# A nanobody against a charged strand edge and tail of a UPF0235 protein

This site on the bacterial UPF0235 protein ACD_30C00047G0016 posed a problem of mixed chemistry. A binder had to accommodate a lysine-rich strand, a helix bearing both charges and a proline-rich tail, with nonpolar side chains scattered among them.

Target sequence: MKISVSAKPKSKKEFIKKLKDFSYSVAVKEEAKEGRANEAVIKALSEYFNIPKSEIKIVTGLSFKQKIIELPLTEKEIKEIEDSKILQPRLIP

Starting nanobody: EVQLVESGGGLVQPGGSLRLSCAASGFTFDEFAMYWVRQAPGKGLEWVATINRNGNKKYYVDSVKGRFTISRDNAKKSLYLQMNSLRAEDTAVYYCARLDIIGAKSLYFTDEDYYRGQGTLVTVSS

Computed backbone of the complex, before any changes:
């Protein structure tokens, strides 16, 4: 299915934020140059959803921060993965 | 605008119980996992409990397991913390929180990473 992704290149921290169902912000350290940020976004989604990078496709927005990305997952599977990966945040000293 | 409003805090004796409530507005409540965090006097934020969007997965810090229960009512857009067998160490300001980060290799709370309310004070003292 298709998800909406807002890419944040050149970030000091790498993370995935949920904006709403099927809409994410993906922060990567790579620059938005020569497809490097795009490759990093695909890698981050591959690691989070546990799917091969080759099965993740940028449908629109190759040259833009706002992208539509096709995942080999159903809506139910996406929700199940999110529920299984709920973070236990740590205190800040 | 995301708004979270905590209530139900107060003064209670050791061994007592309190039920905290959180009213949520400004977002689709049932799309997000929700959190209770607390801040004891002179200390940083401590994660207390997490509940997934439909309430069927719940997680607790070890110090509260078996004493605290997180729950939610998605129809009322409300989050709850039932606190039993309270101890002096539970004294803190309790915050209802929405943490939007769902994937990271290392995660620490900062004010920039989550939404929270103003908190509700729980004092456990003789």
């Amino acid at each position: 299915m298709k998800i909406s992704v807002s890419a944040k290149p050149k970030s000091k921290k790498e993370f995935i934020k949920k904006l709403k169902d099927f809409s994410y912000s993906v922060a990567v350290k790579e620059e938005a140059k020569e497809g490097r940020a795009n490759e990093a976004v695909i890698k981050a989604l591959s690691e989070y959803f546990n799917i091969p990078k080759s099965e993740i496709k940028i449908v629109t927005g190759l040259s833009f921060k706002q992208k539509i990305i096709e995942l080999p997952l159903t809506e139910k599977e996406i929700k199940e993965i999110e529920d299984s990966k709920i973070l236990q945040p740590r205190l800040i000293p | 605008e995301v708004q979270l409003v905590e209530s139900g805090g107060g003064l209670v004796q050791p061994g007592g119980s309190l039920r905290l409530s959180c009213a949520a507005s400004g977002f689709t409540f049932d799309e997000f996992a929700m959190y209770w965090v607390r801040q004891a006097p002179g200390k940083g934020l401590e994660w207390v409990a997490t509940i997934n969007r439909n309430g069927n997965k719940k997680y607790y810090v070890d110090s509260v397991k078996g004493r605290f229960t997180i729950s939610r009512d998605n129809a009322k857009k409300s989050l709850y913390l039932q606190m039993n067998s309270l101890r002096a160490e539970d004294t803190a300001v309790y915050y209802c929180a929405r943490l939007d980060i769902i994937g990271a290799k290392s995660l620490y709370f900062t004010d920039e990473d989550y939404y929270r309310g103003q908190g509700t004070l729980v004092t456990v003292s003789s």

All structures and effects here were computed by a prediction model, and real binding may differ. Numbering runs sequentially along each chain, without an antibody scheme. Each mutant was made from and compared with the baseline, the best design up to that point.

## The strand edge, helix and tail

At the start, the binder's CDR3 paired with the target backbone at I16 and K18 in the strand and R90 in the tail, while CDR2 faced the helix.

The predicted effect of E31D, N52G and F109D on affinity was detrimental. Binder D31 kept the glutamate's contacts, but G52 scarcely reached target I86. D109 lost packing against target P89 and backbone pairing with R90, suggesting that a carboxylate suited this nonpolar spot poorly.

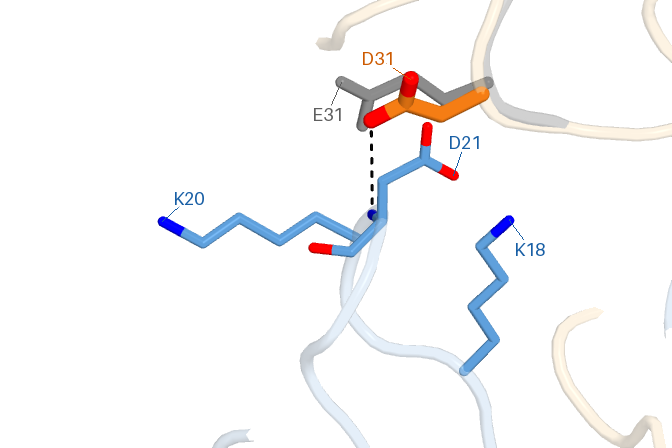
E31D near target K18, K20 and D21, with the old side chain gray, the new one orange and target residues blue. These views use one predicted model apiece and draw its polar contacts as dashes; the text goes by what most predictions agree on, which may be fewer bonds.

R53Q with D100Q rendered the binder far less potent in the model. Binder R53 had formed salt bridges with target D21, E82 and D83, which neutral glutamine could not replace. Q100 still rested against target K17 but lost its backbone hydrogen bond with K18, so either mutation could have contributed.

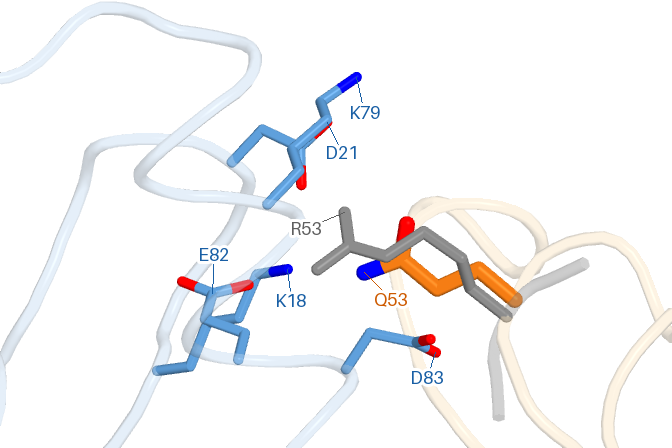
R53Q beside target K18, D21, K79, E82 and D83.

The next mutant carried Y35M, T50W and D100W, and a large predicted impairment followed. M35 gave up the tyrosine's packing against target P89, and binder N52 lost its hold on target I86. Both tryptophans kept their predecessors' contacts, adding bulk without finding new partners.

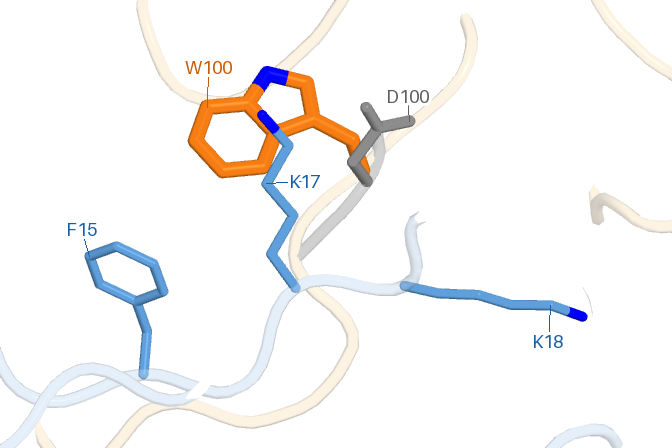
D100W beside target F15, K17 and K18.

With A104K, S106Y and T110D, the nanobody was expected to bind much like the baseline. K104 brought a positive charge near target K13, Y106 only grazed target R90, and D110 had no stable partner. Binder G103 lost its backbone bond with target I16, at no evident net cost.

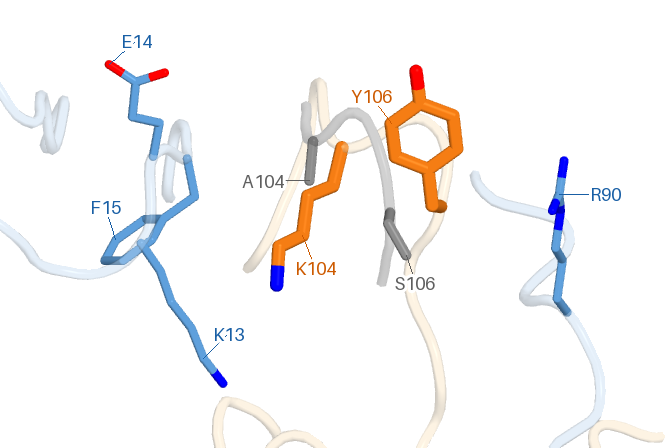
A104K and S106Y with target K13, E14, F15 and R90.

The computed effect of E31A, F32L and N52H was strongly detrimental. A31 shed a like-charge clash with target D21, but also its packing and hydrogen bond there, which may have mattered more. L32 still lay against target K18, and H52 met target D83 as well as I86.

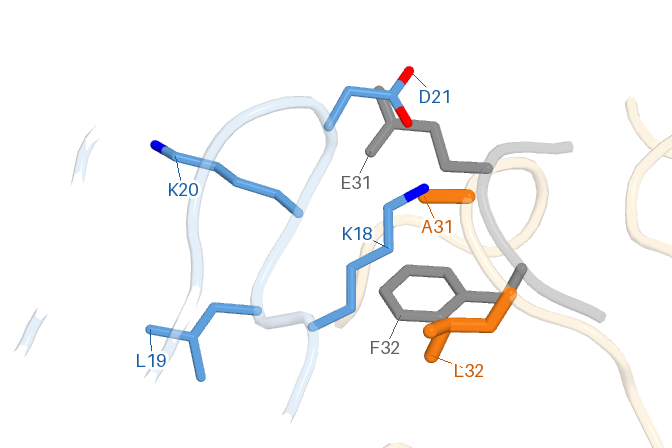
E31A and F32L beside target K18, L19, K20 and D21.

E31D, Y108E and Y114I left predicted potency about unchanged. D31 again behaved like glutamate, and I114 merely brushed target L91. E108 preserved packing against target R90 and I92 and added a salt bridge with R90, which brought no net gain in this combination.

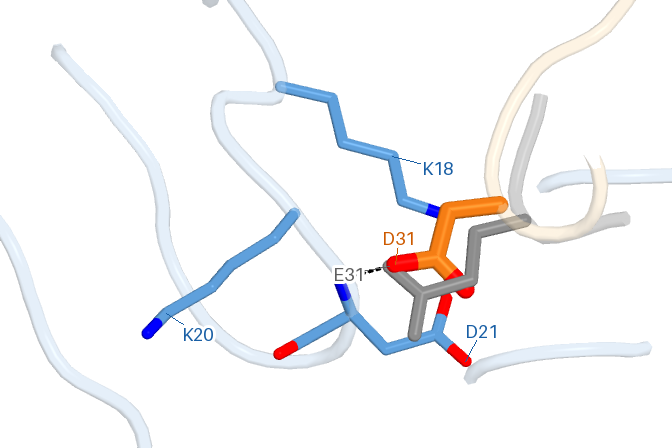
E31D with target K18, K20 and D21.

Y59D and F109L were introduced together, with no net effect on modelled binding. D59 gained a hydrogen bond to target Q88. L109 kept the phenylalanine's contacts, adding packing against target L91 and a backbone bond with I92. Leucine therefore seemed tolerable here, although the richer contacts did not translate into an advantage.

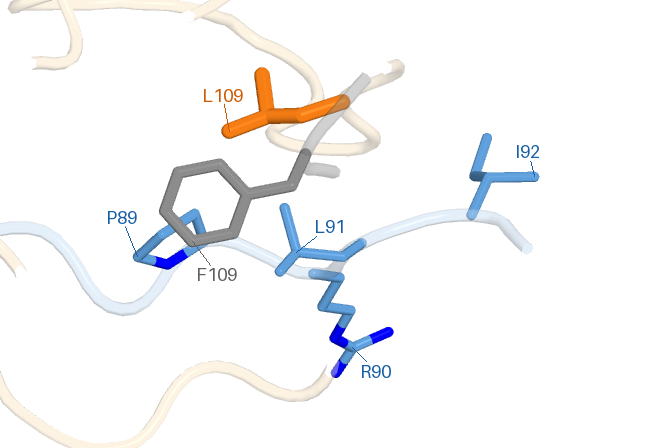
F109L along target P89, R90, L91 and I92.

The F32D and R53D mutant was predicted to bind far more loosely. D32 lost the ring's packing against target K18. D53 found a salt bridge with target K79, but abandoned those to the acidic cluster and put negative charge beside D21, probably a poor exchange.

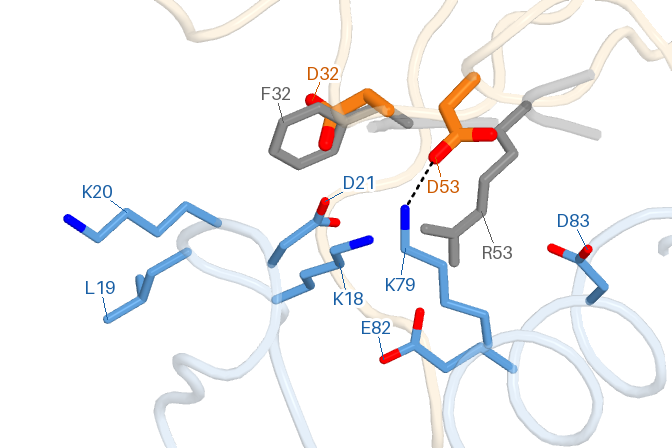
R53D and F32D with target residues including K18, D21, K79, E82 and D83.

For N52D, R53A and I102L, the expected effect on affinity was severely detrimental. D52 placed an acid next to target D83, while A53 lost all the arginine's contacts. L102 kept the isoleucine's partners and also reached target E82, making the charge changes the likelier cause.

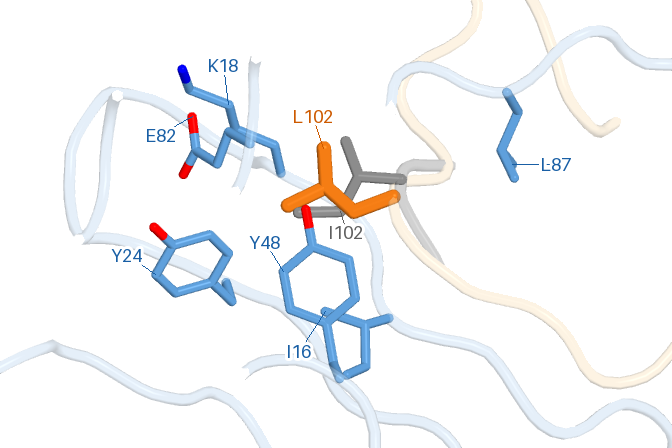
I102L among target I16, K18, Y24, Y48, E82 and L87.

## Side chains around K18 and the tail

D100Y, A104M and F109L made the binder less potent in the prediction. Y100 retained its contacts with target K17 and K18, M104 only skimmed the surface, and L109 repeated its earlier interactions. The contacts did not explain the decline, and the starting design remained the baseline.

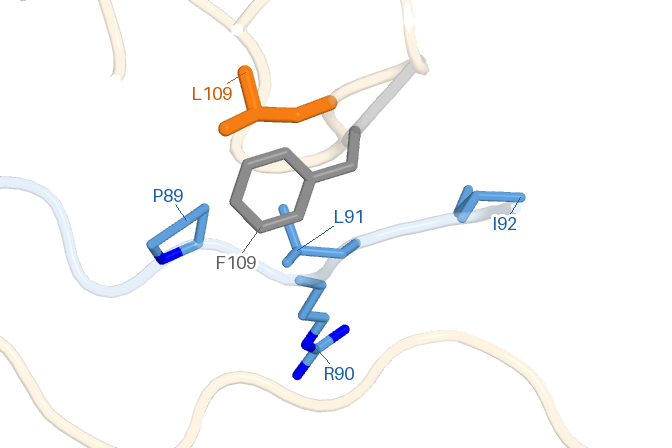
F109L beside target P89, R90, L91 and I92.

The binder was changed by F32W and Y114F, and predicted binding was enhanced. The larger ring of W32 covered target L19 as well as K18. F114 settled against target P89 and L91, where tyrosine had made no lasting contact. Either gain in nonpolar packing could have helped, and both mutations entered the baseline.

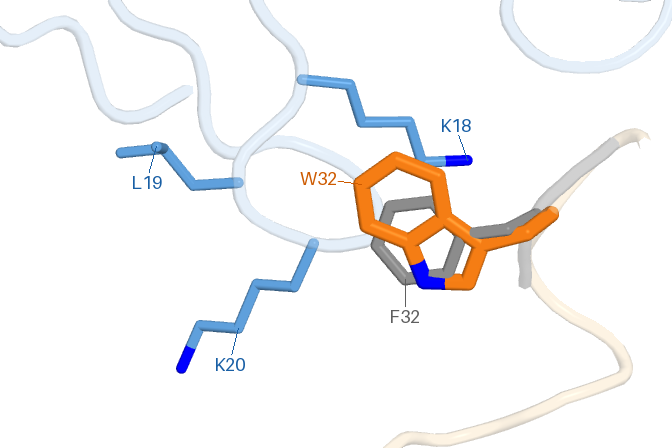
F32W beside target K18, L19 and K20.

With A104G, S106Y and Y108E, the nanobody was computed to bind more tightly. E108 traded aromatic packing against target R90 for a salt bridge. G104 and Y106 made little or no contact, but K105 between them gained a backbone bond with target E14. Glycine's flexibility may have allowed this, though no mutant isolated it. All three were carried forward.

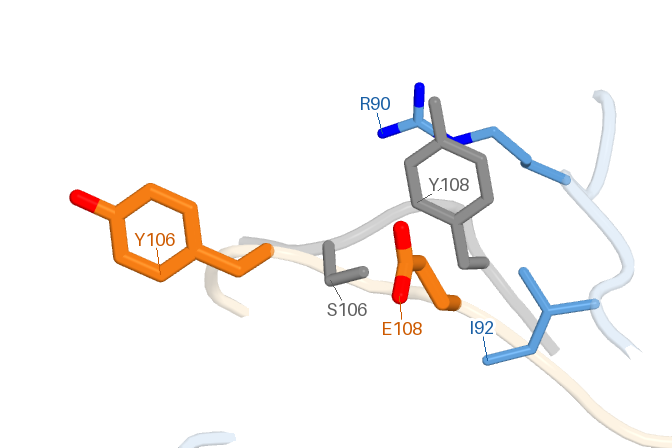
Y108E and S106Y with target R90 and I92.

## The acidic cluster and its surroundings

The modelled effect of E31K, R53H and F109G was heavily detrimental. K31 gained a salt bridge with target D21, but H53 replaced the arginine's network with only a hydrogen bond to target D83. G109 lost both packing and backbone pairing along the target's tail.

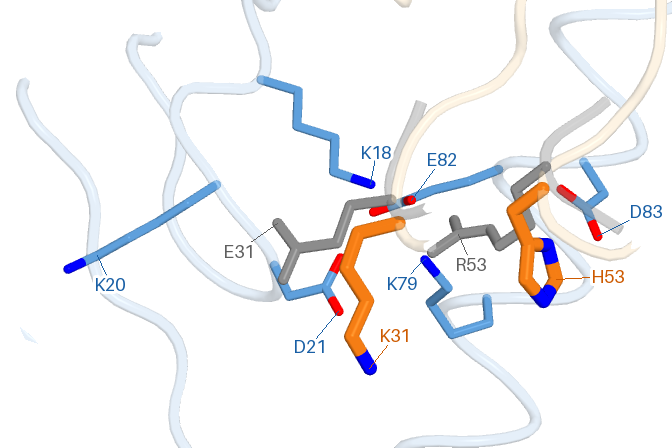
R53H and E31K with target K18, K20, D21, K79, E82 and D83.

R53K with G103Y lowered the binder's predicted potency. Lysine preserved the charge but bridged only to target E82, suggesting that arginine's broad guanidinium group was better at spanning the cluster. Y103 added packing against target I16, E47 and Y48, though its own effect could not be separated.

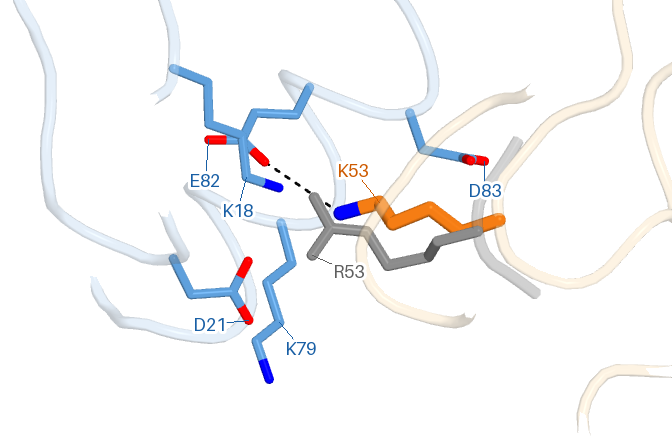
R53K beside target K18, D21, K79, E82 and D83.

Another mutant combined D30S and E112D, and no net change in binding was predicted. Neither position engaged the target steadily before or after, and the baseline was kept.

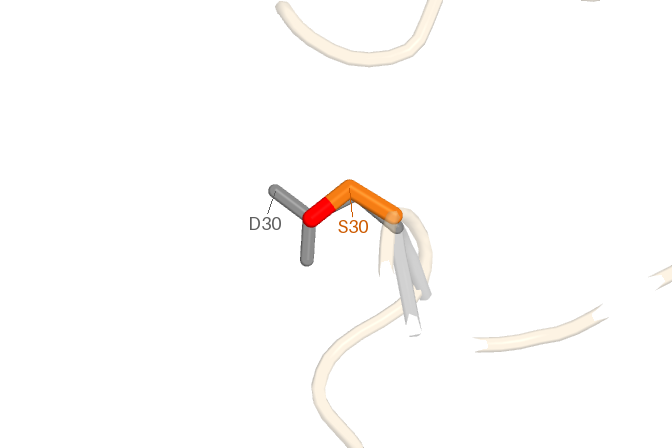
D30S, with no target residue close enough to be drawn.

## CDR3 along the strand and tail

Given Y59R and I101L, the nanobody was expected to bind much more loosely. R59 lost the tyrosine's packing against target I86 and Q88. L101 still met target F15, but binder D100 and F114 no longer packed against target K17 and P89, respectively, hinting at a wider disturbance.

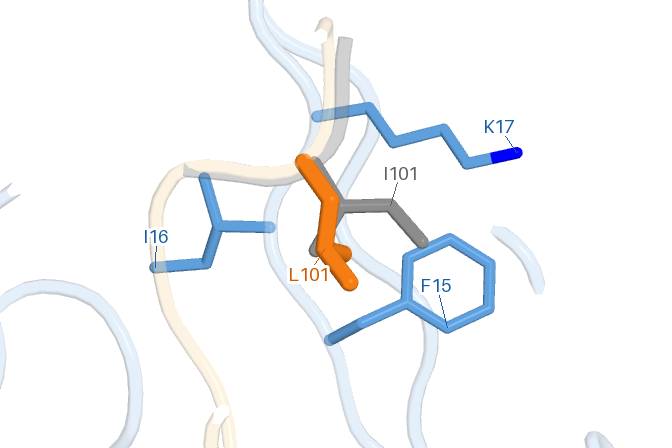
I101L beside target F15, I16 and K17.

The predicted effect of W32F, I102L and F109P was sharply detrimental. F32 no longer reached target L19, whereas L102 kept the same partners. P109 lost backbone pairing with target R90 and I92, consistent with proline's constrained backbone and lack of an amide hydrogen.

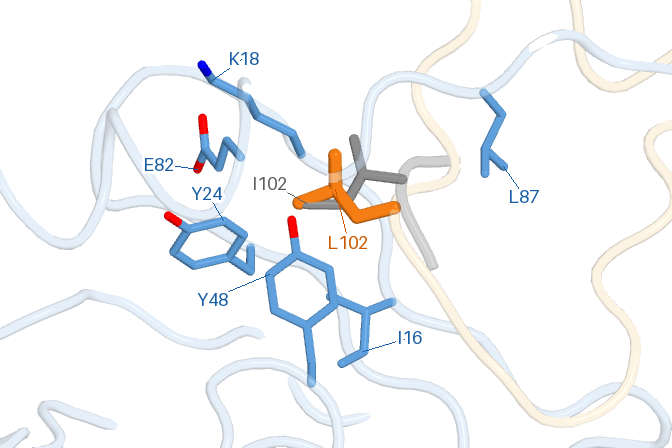
I102L with target I16, K18, Y24, Y48, E82 and L87.

K105P, L107A and D111E rendered the binder more potent in the model. P105 surrendered the lysine's bonds with target E14 but removed a positive charge near K43. Neither A107 nor E111 made steady contact. Elsewhere, binder Y35 gained a hydrogen bond to the backbone of target I86, while binder T50 and N52 shifted their packing onto target L87. Reduced repulsion or a stiffer loop may have helped, and this mutant became the baseline.

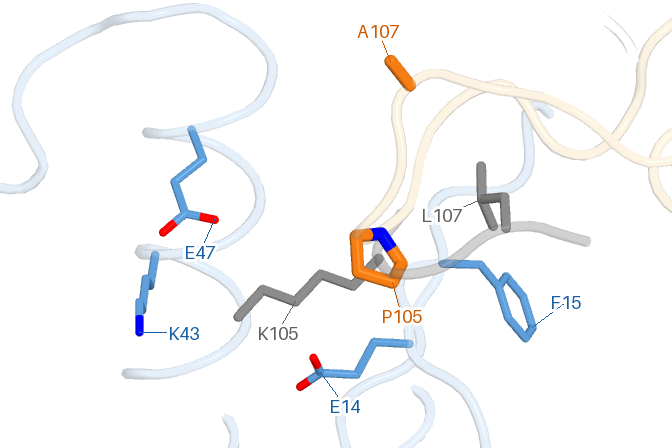
K105P and L107A with target E14, F15, K43 and E47.

E108Y, E111D and F114Y restored three starting residues, and a large impairment in computed binding followed. Y108 lost the glutamate's packing against target I92, Y114 left target L91, and position 111 stayed out of contact. Tyrosine again failed to engage at 114, perhaps because its hydroxyl fitted the nonpolar surface poorly.

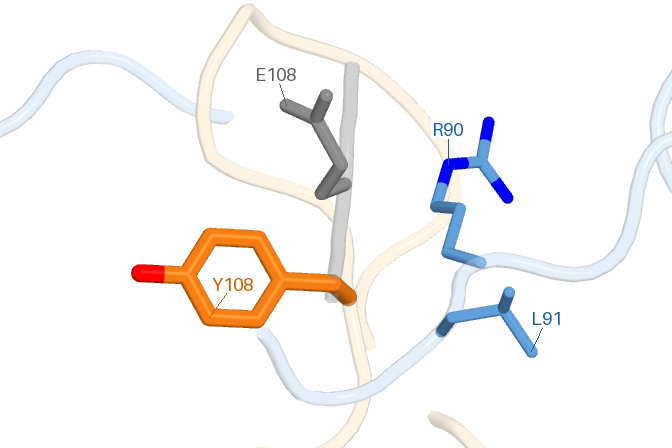
E108Y near target R90 and L91, with the old binder laid onto the new pose.

## The whole interface

The best design carried F32W, A104G, K105P, S106Y, L107A, Y108E, D111E and Y114F. It was predicted to bind far better than the start, with a confidently modelled interface.

Final nanobody: EVQLVESGGGLVQPGGSLRLSCAASGFTFDEWAMYWVRQAPGKGLEWVATINRNGNKKYYVDSVKGRFTISRDNAKKSLYLQMNSLRAEDTAVYYCARLDIIGGPYAEFTEEDFYRGQGTLVTVSS

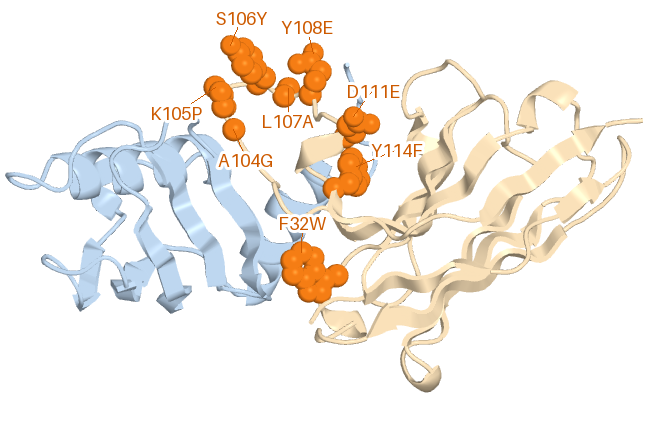
The final complex, with the target pale blue, the binder pale orange and side chains that differ from the start as orange spheres.

The predictions favored a CDR3 that paired backbone to backbone with both the strand and the tail. Binder D100, I102 and G103 held the strand, with nonpolar I102 nestled against target I16, Y24 and Y48. Position 109 held the tail and suited phenylalanine or possibly leucine. Binder R53 spanned the target's acidic D21, E82 and D83, and every mutant replacing it fared worse, even with lysine.

Around these anchors, the model favored binder W32 over target K18 and L19, binder Y35, W47, Y59 and F114 against the tail, and binder E108 beside target R90 and I92. Glycine, proline and alanine suited binder positions 104, 105 and 107, possibly by shaping the loop.

Because mutations always came in groups, individual preferences remained inferences. The predictions argued against aspartate, glycine or proline at binder position 109, replacing D100, and stripping the rings from positions 32, 35 or 59.